User: How can a nanobody grip a largely helical surface where greasy side chains lie among charged ones, which are costly to take out of water? My target is a Streptomyces protein containing a resolvase/invertase-type recombinase catalytic domain.

Target: MATPPRLAYGYLRVLPGMGIQDVLRVQRDLVVFAEENGLVLADVFVEAKWQQLKAWQEVVTHCHTKNVANVVMPSPQHLHQIPVLAGIMRDEVEREIGGTLWLVEPLGQNAPAGQEAGRDR

Starting nanobody: QVQLVETGGGLVQPGGSLRLSCTASGFTISSYTMNWVRQAPGKGLEWLSGISYKLGRTYYADSVKGRFTISRDNAKNTLYLQMNSLQPDDTAVYFCARLRLSGLGLYFDYWGQGTQVTVSS

Here is the predicted structure of the unmutated complex.
């Protein structure tokens, strides 16, 4: 039997200061990252109005109804503006989706002084 | 009913140490991300530290990193904050708080009544 594909959804918010060319670039980065990590992006969800969470609610719903255990985001800023809180957000998001949150720009590269308990990735 | 009760505050000299405790009832602390937050006189709330439900990962605000240590004792359902090298600016009411995620926003749904820490010579 073949190993089933590792499906993922992409998610990004159009943050203040992002133009259409930034959104297109980030979407390409999500695809490249997914391919490099053995993930198949089933869809990419974009929160066009960053204060709203309609696209996020769709991602969460799809993760549960389609049994997709991976979500890919561009960077910690799509989780939280304060870097240390983005780490907490990652943990809570992983609980909500029942899976793994992948960051193209990982927390460890952005916040090397962060504290981690026990063995971590 | 969910309750959080902080103890261990008091008066301490600059450079001194205190250990705060937060005993939880009505829920299991290891199933939630638990946090310490403080409020100095006339100021807003400041998040200090969190310990994640996931693998007990710990997180610290820059203002307390290296001086404060969050921990928990799951058998006693108790959260701790070890505070070392205390300075007058650490004078505040200290709260423990249970974290919840709503969408991509962090909220504290339950708080303790707080314990006063005063750092004065």
């Amino acid at each position: 039997m073949a190993t089933p594909p590792r499906l993922a959804y992409g998610y990004l918010r159009v943050l203040p200061g992002m133009g259409i060319q930034d959104v297109l670039r980030v979407q390409r980065d999500l695809v490249v990252f997914a391919e490099e990590n053995g993930l198949v992006l089933a869809d990419v969800f974009v929160e066009a109005k960053w204060q709203q969470l309609k696209a996020w609610q769709e991602v969460v719903t799809h993760c549960h109804t389609k049994n997709v255990a991976n979500v890919v985001m561009p960077s910690p800023q799509h989780l939280h503006q304060i870097p240390v809180l983005a780490g907490i957000m990652r943990d809570e998001v992983e609980r909500e989706i029942g899976g793994t949150l992948w960051l193209v720009e990982p927390l460890g590269q952005n916040a090397p002084a962060g504290q981690e308990a026990g063995r971590d990735r | 009913q969910v309750q959080l009760v902080e103890t261990g505050g008091g008066l301490v000299q600059p450079g001194g140490s205190l250990r705060l405790s937060c005993t939880a009832s009505g829920f299991t602390i290891s199933s939630y991300t638990m946090n310490w937050v403080r409020q100095a006189p006339g100021k807003g709330l400041e998040w200090l530290s969190g310990i994640s439900y996931k693998l007990g990962r710990t997180y610290y605000a820059d203002s307390v990193k290296g001086r404060f240590t969050i921990s928990r004792d799951n058998a006693k359902n108790t959260l701790y904050l070890q505070m070392n090298s205390l300075q007058p600016d650490d004078t505040a009411v200290y709260f423990c708080a249970r974290l919840r995620l709503s969408g991509l926003g962090l909220y504290f749904d339950y708080w303790g009544q707080g314990t006063q820490v005063t750092v004065s010579s």

Expert: It has to cover the nonpolar groups while leaving the polar ones with partners. The structures and outcomes here are all computed predictions, with nothing measured in an assay. Numbering is sequential along each chain, not by an antibody scheme.

At the start, the binder's CDR1 and CDR2 loops meet the target's charged Asp91, Glu92, Glu94 and Arg95. Its CDR3 leucines and framework Trp47 cover nonpolar target residues, including Trp56, Val84, Ile88 and Met89.

User: In CDR2, Tyr53 touches target Asp91, Glu92 and Arg95, and Leu55 has no steady partner. Tyr59 lies against target Val84, Gly87 and Ile88, hydrogen bonding to Asp91 and the Gly87 backbone. How would binding shift with Tyr53Gln + Leu55Asn + Tyr59Phe?

Expert: It would likely weaken. Binder Phe59 keeps the packing but loses both hydrogen bonds. Gln53 bonds to target Glu92 but gives up tyrosine's bonds to the Asp91 and Arg95 backbone. Either loss could contribute.

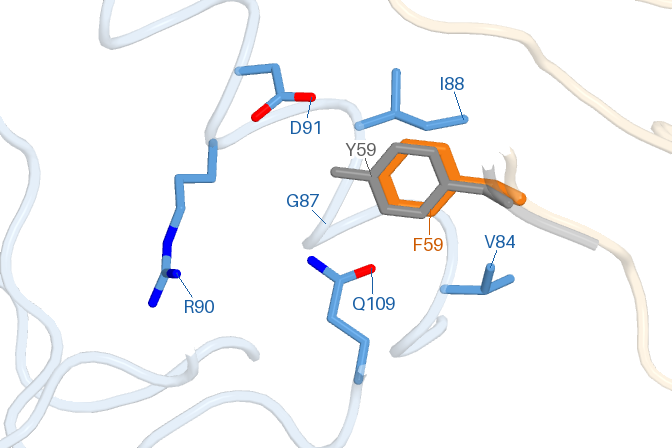
Tyr59Phe near target Gly87, Ile88 and Asp91, with the old side chain gray, the new one orange and target residues blue. In every panel, a dashed line is a polar contact in that particular model; some don't hold up in repeat predictions, and the text doesn't count them.

User: CDR3's Gly103 only grazes target Leu53, Trp56 and Glu96. Does Tyr59Gln + Gly103Phe bind more tightly than the starting design?

Expert: No, predicted binding is far weaker. This candidate cannot be placed reliably, so there are no contacts to interpret. Losing the ring at binder position 59 or crowding position 103 might be responsible.

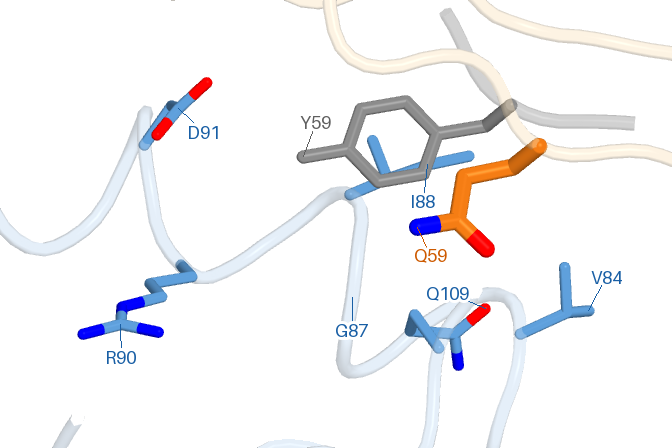
Tyr59Gln beside target Val84, Gly87, Ile88 and Asp91.

User: CDR2's Lys54 forms a salt bridge with target Glu94. Should I prioritize Lys54Arg + Tyr59Leu?

Expert: No, predicted binding falls sharply, and no dependable arrangement emerges. Arginine retains the charge, whereas leucine lacks tyrosine's ring and hydroxyl, so Tyr59Leu is the likelier cause, though it is not isolated.

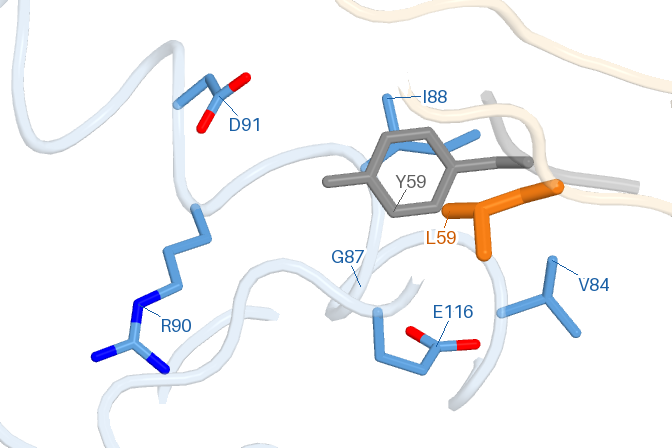
Tyr59Leu beside target Val84, Gly87, Ile88 and Asp91.

User: CDR3's Leu101 rests against target Met89, Glu92, Val93 and Glu96. Does Tyr53Trp + Leu101Tyr leave binding intact?

Expert: Yes, and it is predicted to improve it. Binder Tyr101 keeps those neighbors and adds a hydrogen bond to Glu96, while Trp53 lies against target Asp91 and Arg95. Binder Leu104 loses touch with target Arg13. Tyrosine plausibly suits a spot where nonpolar surface meets acid, but either substitution could supply the gain. Both carry forward in the best design so far.

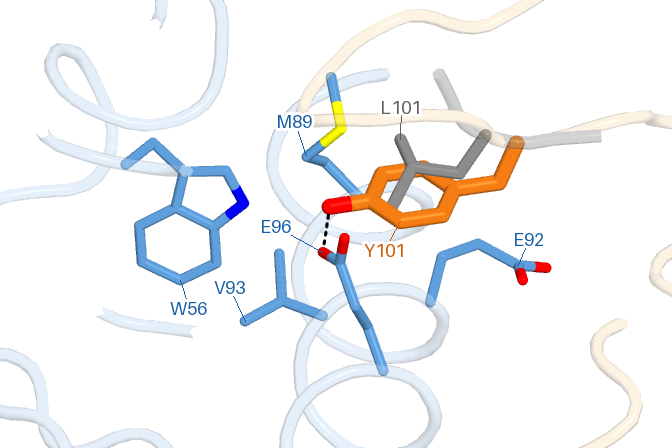
Leu101Tyr among target Met89, Glu92, Val93 and Glu96.

User: Would Tyr101Phe, at the residue now bonded to target Glu96, compromise the binder's hold?

Expert: Yes, the predicted hold loosens. The ring still meets target Met89, Glu92 and Val93, but contact with Glu96 disappears and the binder shifts. Only the hydroxyl is removed, which suggests that its hydrogen bond helps seat the loop.

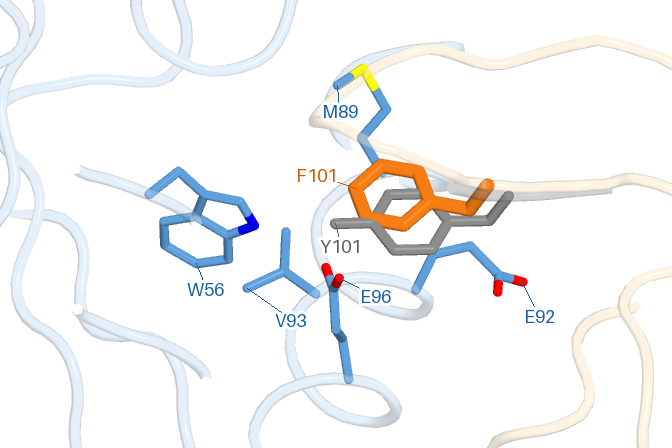
Tyr101Phe among target Met89, Glu92, Val93 and Glu96.

User: CDR2's Ser52 hydrogen bonds to target Asp91, and CDR3's Leu104 touches target Tyr11, Leu53, Trp56 and Met89. What would Ser52Gln + Leu104Tyr do to binding?

Expert: It is expected to weaken. Binder Gln52 bonds to the target's Gly87 backbone instead, while Tyr104 reaches target Met73, Leu79 and Val93 and bonds to the His78 backbone. The binder moves, its Tyr59 losing the bond to Asp91 and its Leu99 leaving target Glu92. That disturbance may outweigh the new contacts, though this pair alone cannot show which substitution causes it.

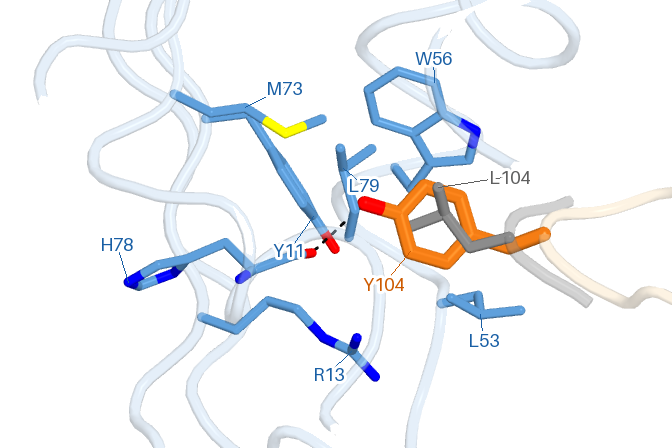
Leu104Tyr with target Leu53, Trp56, Met73 and His78.

User: Binder Trp53 covers target Asp91 and Arg95. Does Trp53Gln bind more tightly than the best design so far?

Expert: No, modelled binding is weaker. Glutamine touches only Arg95, and neighboring binder Lys54 loses its contact with Asp91 and its salt bridge to target Glu94. A broad ring probably supports this part of CDR2 better than a flexible amide.

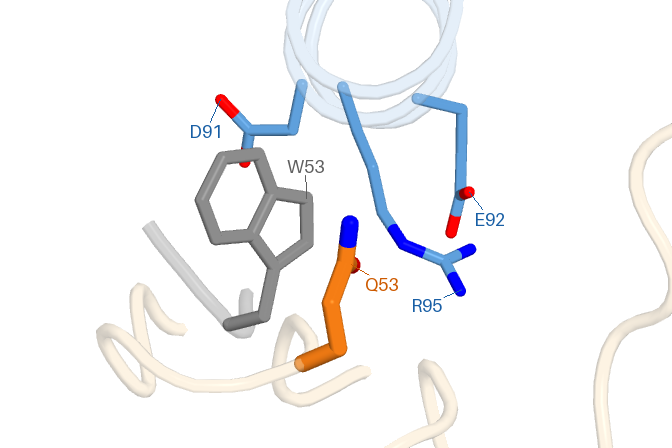
Trp53Gln against target Asp91, Glu92 and Arg95.

User: Binder Tyr59 retains its earlier contacts and here also touches target Pro112. Is Tyr59Arg worth prioritizing?

Expert: No, computed binding falls. Arginine touches target Gly87 and Ile88, but loses both hydrogen bonds and forms no salt bridge with Asp91. New contacts from binder Gly103 to target Glu96 and binder Leu106 to target Leu85 apparently do not compensate. A positive charge near an acid seems a poor replacement for tyrosine's fit.

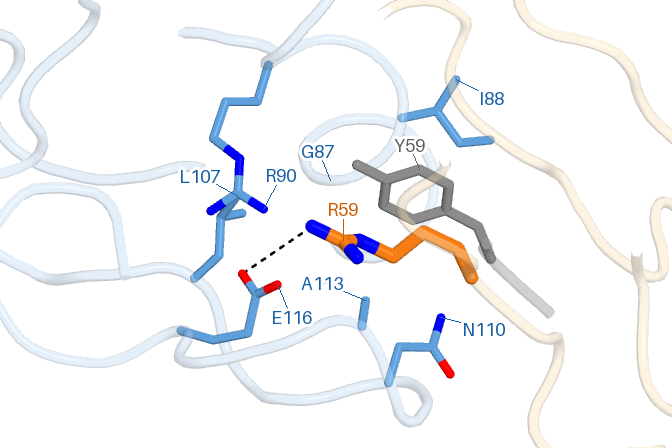
Tyr59Arg near target Gly87, Ile88 and Arg90.

User: CDR3's Leu106 leans on target Met89. Does Trp53Asn + Tyr59Leu + Leu106Trp, which also changes both CDR2 rings beside target Asp91, leave binding intact?

Expert: No, it is predicted to impair binding severely, with no trustworthy placement. Removing two contacting rings is a plausible cause, although the added bulk in CDR3 could matter too.

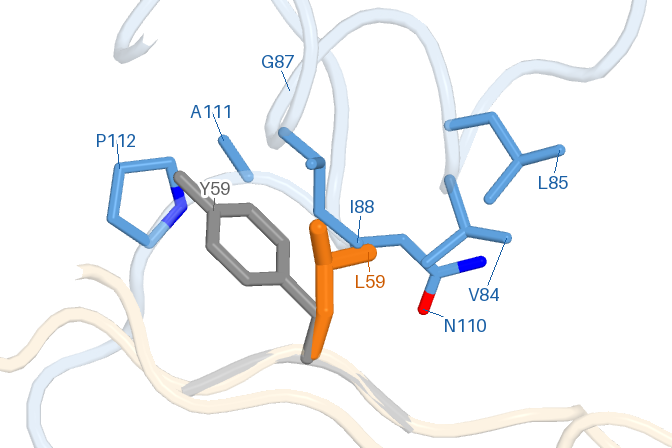
Tyr59Leu overlaid on the earlier design's pose, near target Val84, Gly87 and Ile88.

User: Would Leu104Tyr alone, replacing the leucine against target Tyr11, Leu53, Trp56 and Met89, compromise the hold?

Expert: Unlikely; the predicted hold tightens. Tyrosine leaves Tyr11 but keeps the others, adds target Arg13, Met73, Leu79 and Val93, and hydrogen bonds to the His78 backbone. It appears to fill a mostly nonpolar pocket while satisfying its hydroxyl. This also points to Ser52Gln as the liability in the earlier pair. Leu104Tyr joins the best design so far.

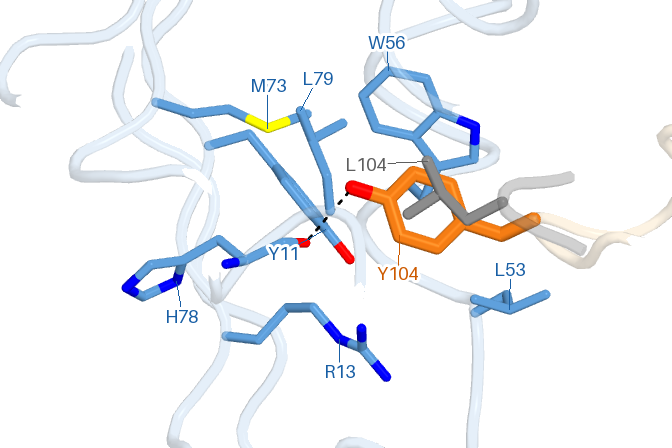
Leu104Tyr with target Arg13, Trp56, Met73 and His78.

User: CDR3's Leu99 touches target Glu92. How would binding respond to Leu99Phe?

Expert: It would likely weaken. Phenylalanine adds target Met89, but the binder shifts. Despite some fresh contacts, binder Ser31 and Thr33 lose their hydrogen bonds to target Arg95 and Glu92, and binder Trp47 leaves target Ile88. The ring may be too bulky for the original seating.

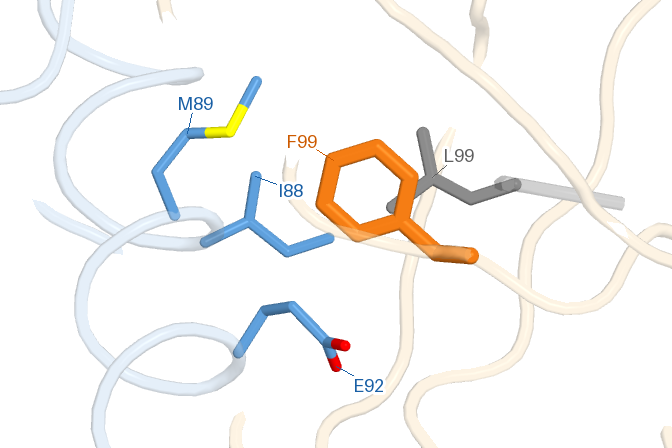
Leu99Phe beside target Ile88, Met89 and Glu92.

User: Binder Trp53 now hydrogen bonds to target Glu92 as well as covering Asp91 and Arg95. Does the reversion Trp53Tyr bind more tightly?

Expert: No, predicted binding is weaker. Tyrosine keeps the packing but lacks the Glu92 bond, and the binder shifts, again losing its CDR1 hydrogen bonds. Tryptophan's larger ring and its NH donor may both help here.

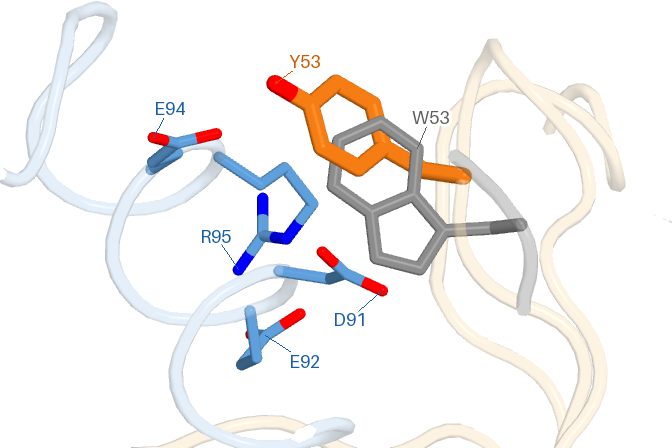
Trp53Tyr against target Asp91, Glu92 and Arg95.

User: Binder Ser52 bonds to target Asp91, CDR2's Thr58 just brushes target Pro112, and Tyr104 occupies the pocket by target His78. Should I prioritize Ser52Asp + Thr58Phe + Tyr104Phe?

Expert: No, computed binding drops steeply. Binder Asp52 puts a negative charge beside Asp91, and Phe104 stays in the pocket without the His78 bond. Phe58 gains contact with target Glu116, Ala117 and Gly118. Repulsion and the missing hydrogen bonds are likely causes, but their shares cannot be separated.

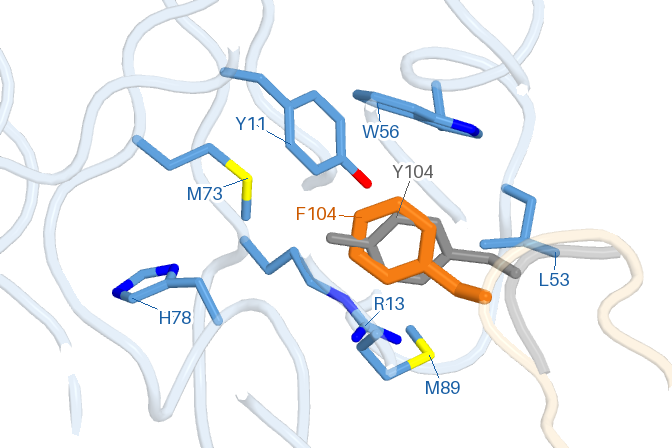
Tyr104Phe with target Trp56, Met73, His78 and Met89.

User: CDR1's Thr28 and CDR3's Phe108 have no consistent target contact, while CDR1's Ser31 bonds through its backbone to target Arg95. Does Thr28Ala + Ser31Ile + Phe108Leu preserve binding?

Expert: Yes, and predicted binding improves. Binder Ile31 keeps the backbone bond, and Ala28 and Leu108 still have no steady partners, so the contacts do not explain the gain. All three enter the best design so far.

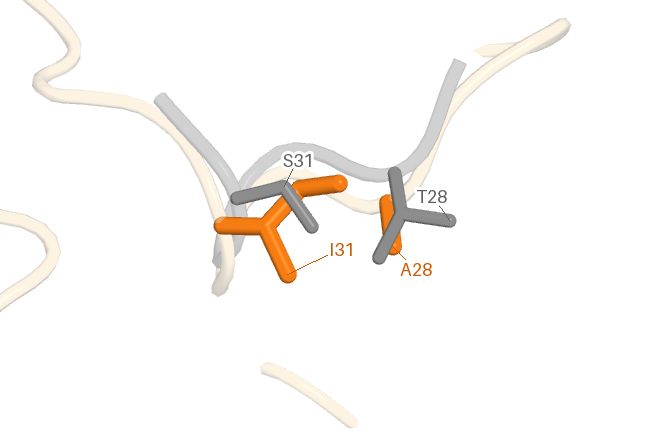
Ser31Ile and Thr28Ala, with no target residue close enough to draw.

User: CDR2's Arg57 forms a salt bridge with target Asp91, which is also binder Ser52's partner. Would Ser52Tyr + Arg57Tyr + Tyr104Asp, changing the pocket tyrosine as well, compromise the hold?

Expert: Yes, it is predicted to weaken greatly, and no credible complex emerges. This candidate replaces two partners of Asp91 and would put a charge in a largely nonpolar pocket, any of which could be costly.

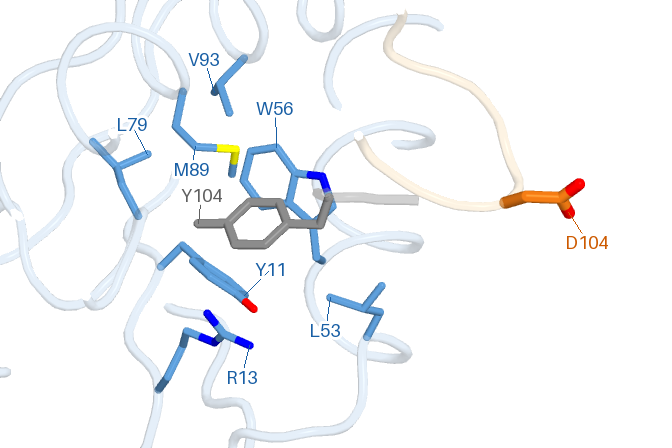
Tyr104Asp overlaid on the earlier design's pose, near target Leu53, Trp56 and Met89.

User: Binder Ser52 and Tyr101 bond to target Asp91 and Glu96 respectively, and binder Leu106 covers target Ile88 and Met89. How would binding shift with Ser52Asp + Tyr101Arg + Leu106Gly?

Expert: It is expected to weaken drastically. The placement is too uncertain to read contacts from, but aspartate could repel Asp91, arginine may fit less well than the ring, and glycine offers no side chain for packing.

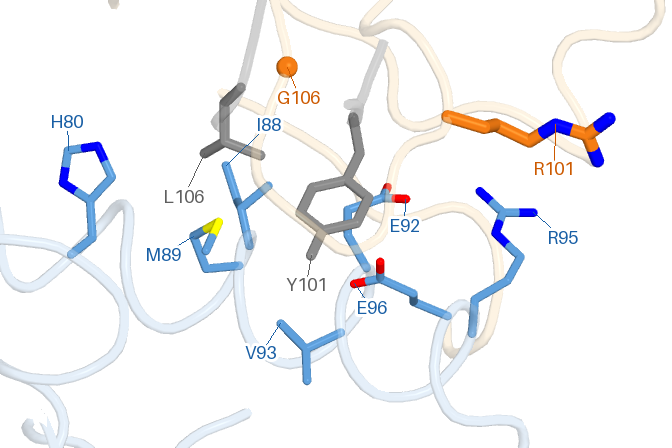
Leu106Gly and Tyr101Arg overlaid on the earlier design's pose, near target Ile88, Met89 and Glu96.

User: Which design is best overall, and what does this target want from a binder?

Expert: The best carries Thr28Ala + Ser31Ile + Tyr53Trp + Leu101Tyr + Leu104Tyr + Phe108Leu. It is predicted to bind far better than the start, with moderate confidence in the modelled interface.

Final nanobody: QVQLVETGGGLVQPGGSLRLSCTASGFAISIYTMNWVRQAPGKGLEWLSGISWKLGRTYYADSVKGRFTISRDNAKNTLYLQMNSLQPDDTAVYFCARLRYSGYGLYLDYWGQGTQVTVSS

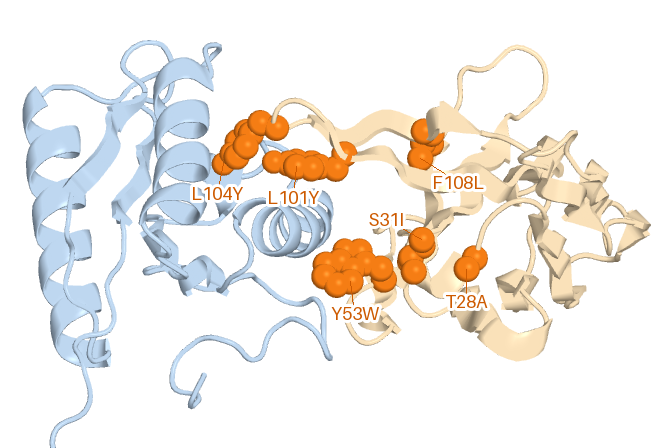
The whole final complex, with the target pale blue, the binder pale orange and side chains that differ from the start as orange spheres.

The predictions favor aromatic side chains that both pack and hydrogen bond. On the binder, these are Trp53 by target Glu92 and Arg95, Tyr59 by target Gly87 and Asp91, Tyr101 reaching target Glu96, and Tyr104 in the pocket by target Trp56 and His78. Single substitutions support each choice.

They also favor keeping the binder's small Ser52 and positive Lys54 and Arg57 facing target Asp91 and Glu94, and its Trp47, Leu99 and Leu106 around target Ile88. Apart from Leu99, that advice rests on contacts or combined substitutions.

They disfavor an acid or a larger residue at binder position 52, replacing Tyr59, removing the Tyr101 hydroxyl, enlarging Leu99 to phenylalanine and, less certainly, putting an acid at 104. Extra contacts do not appear to pay when they displace the binder from its existing hydrogen bonds.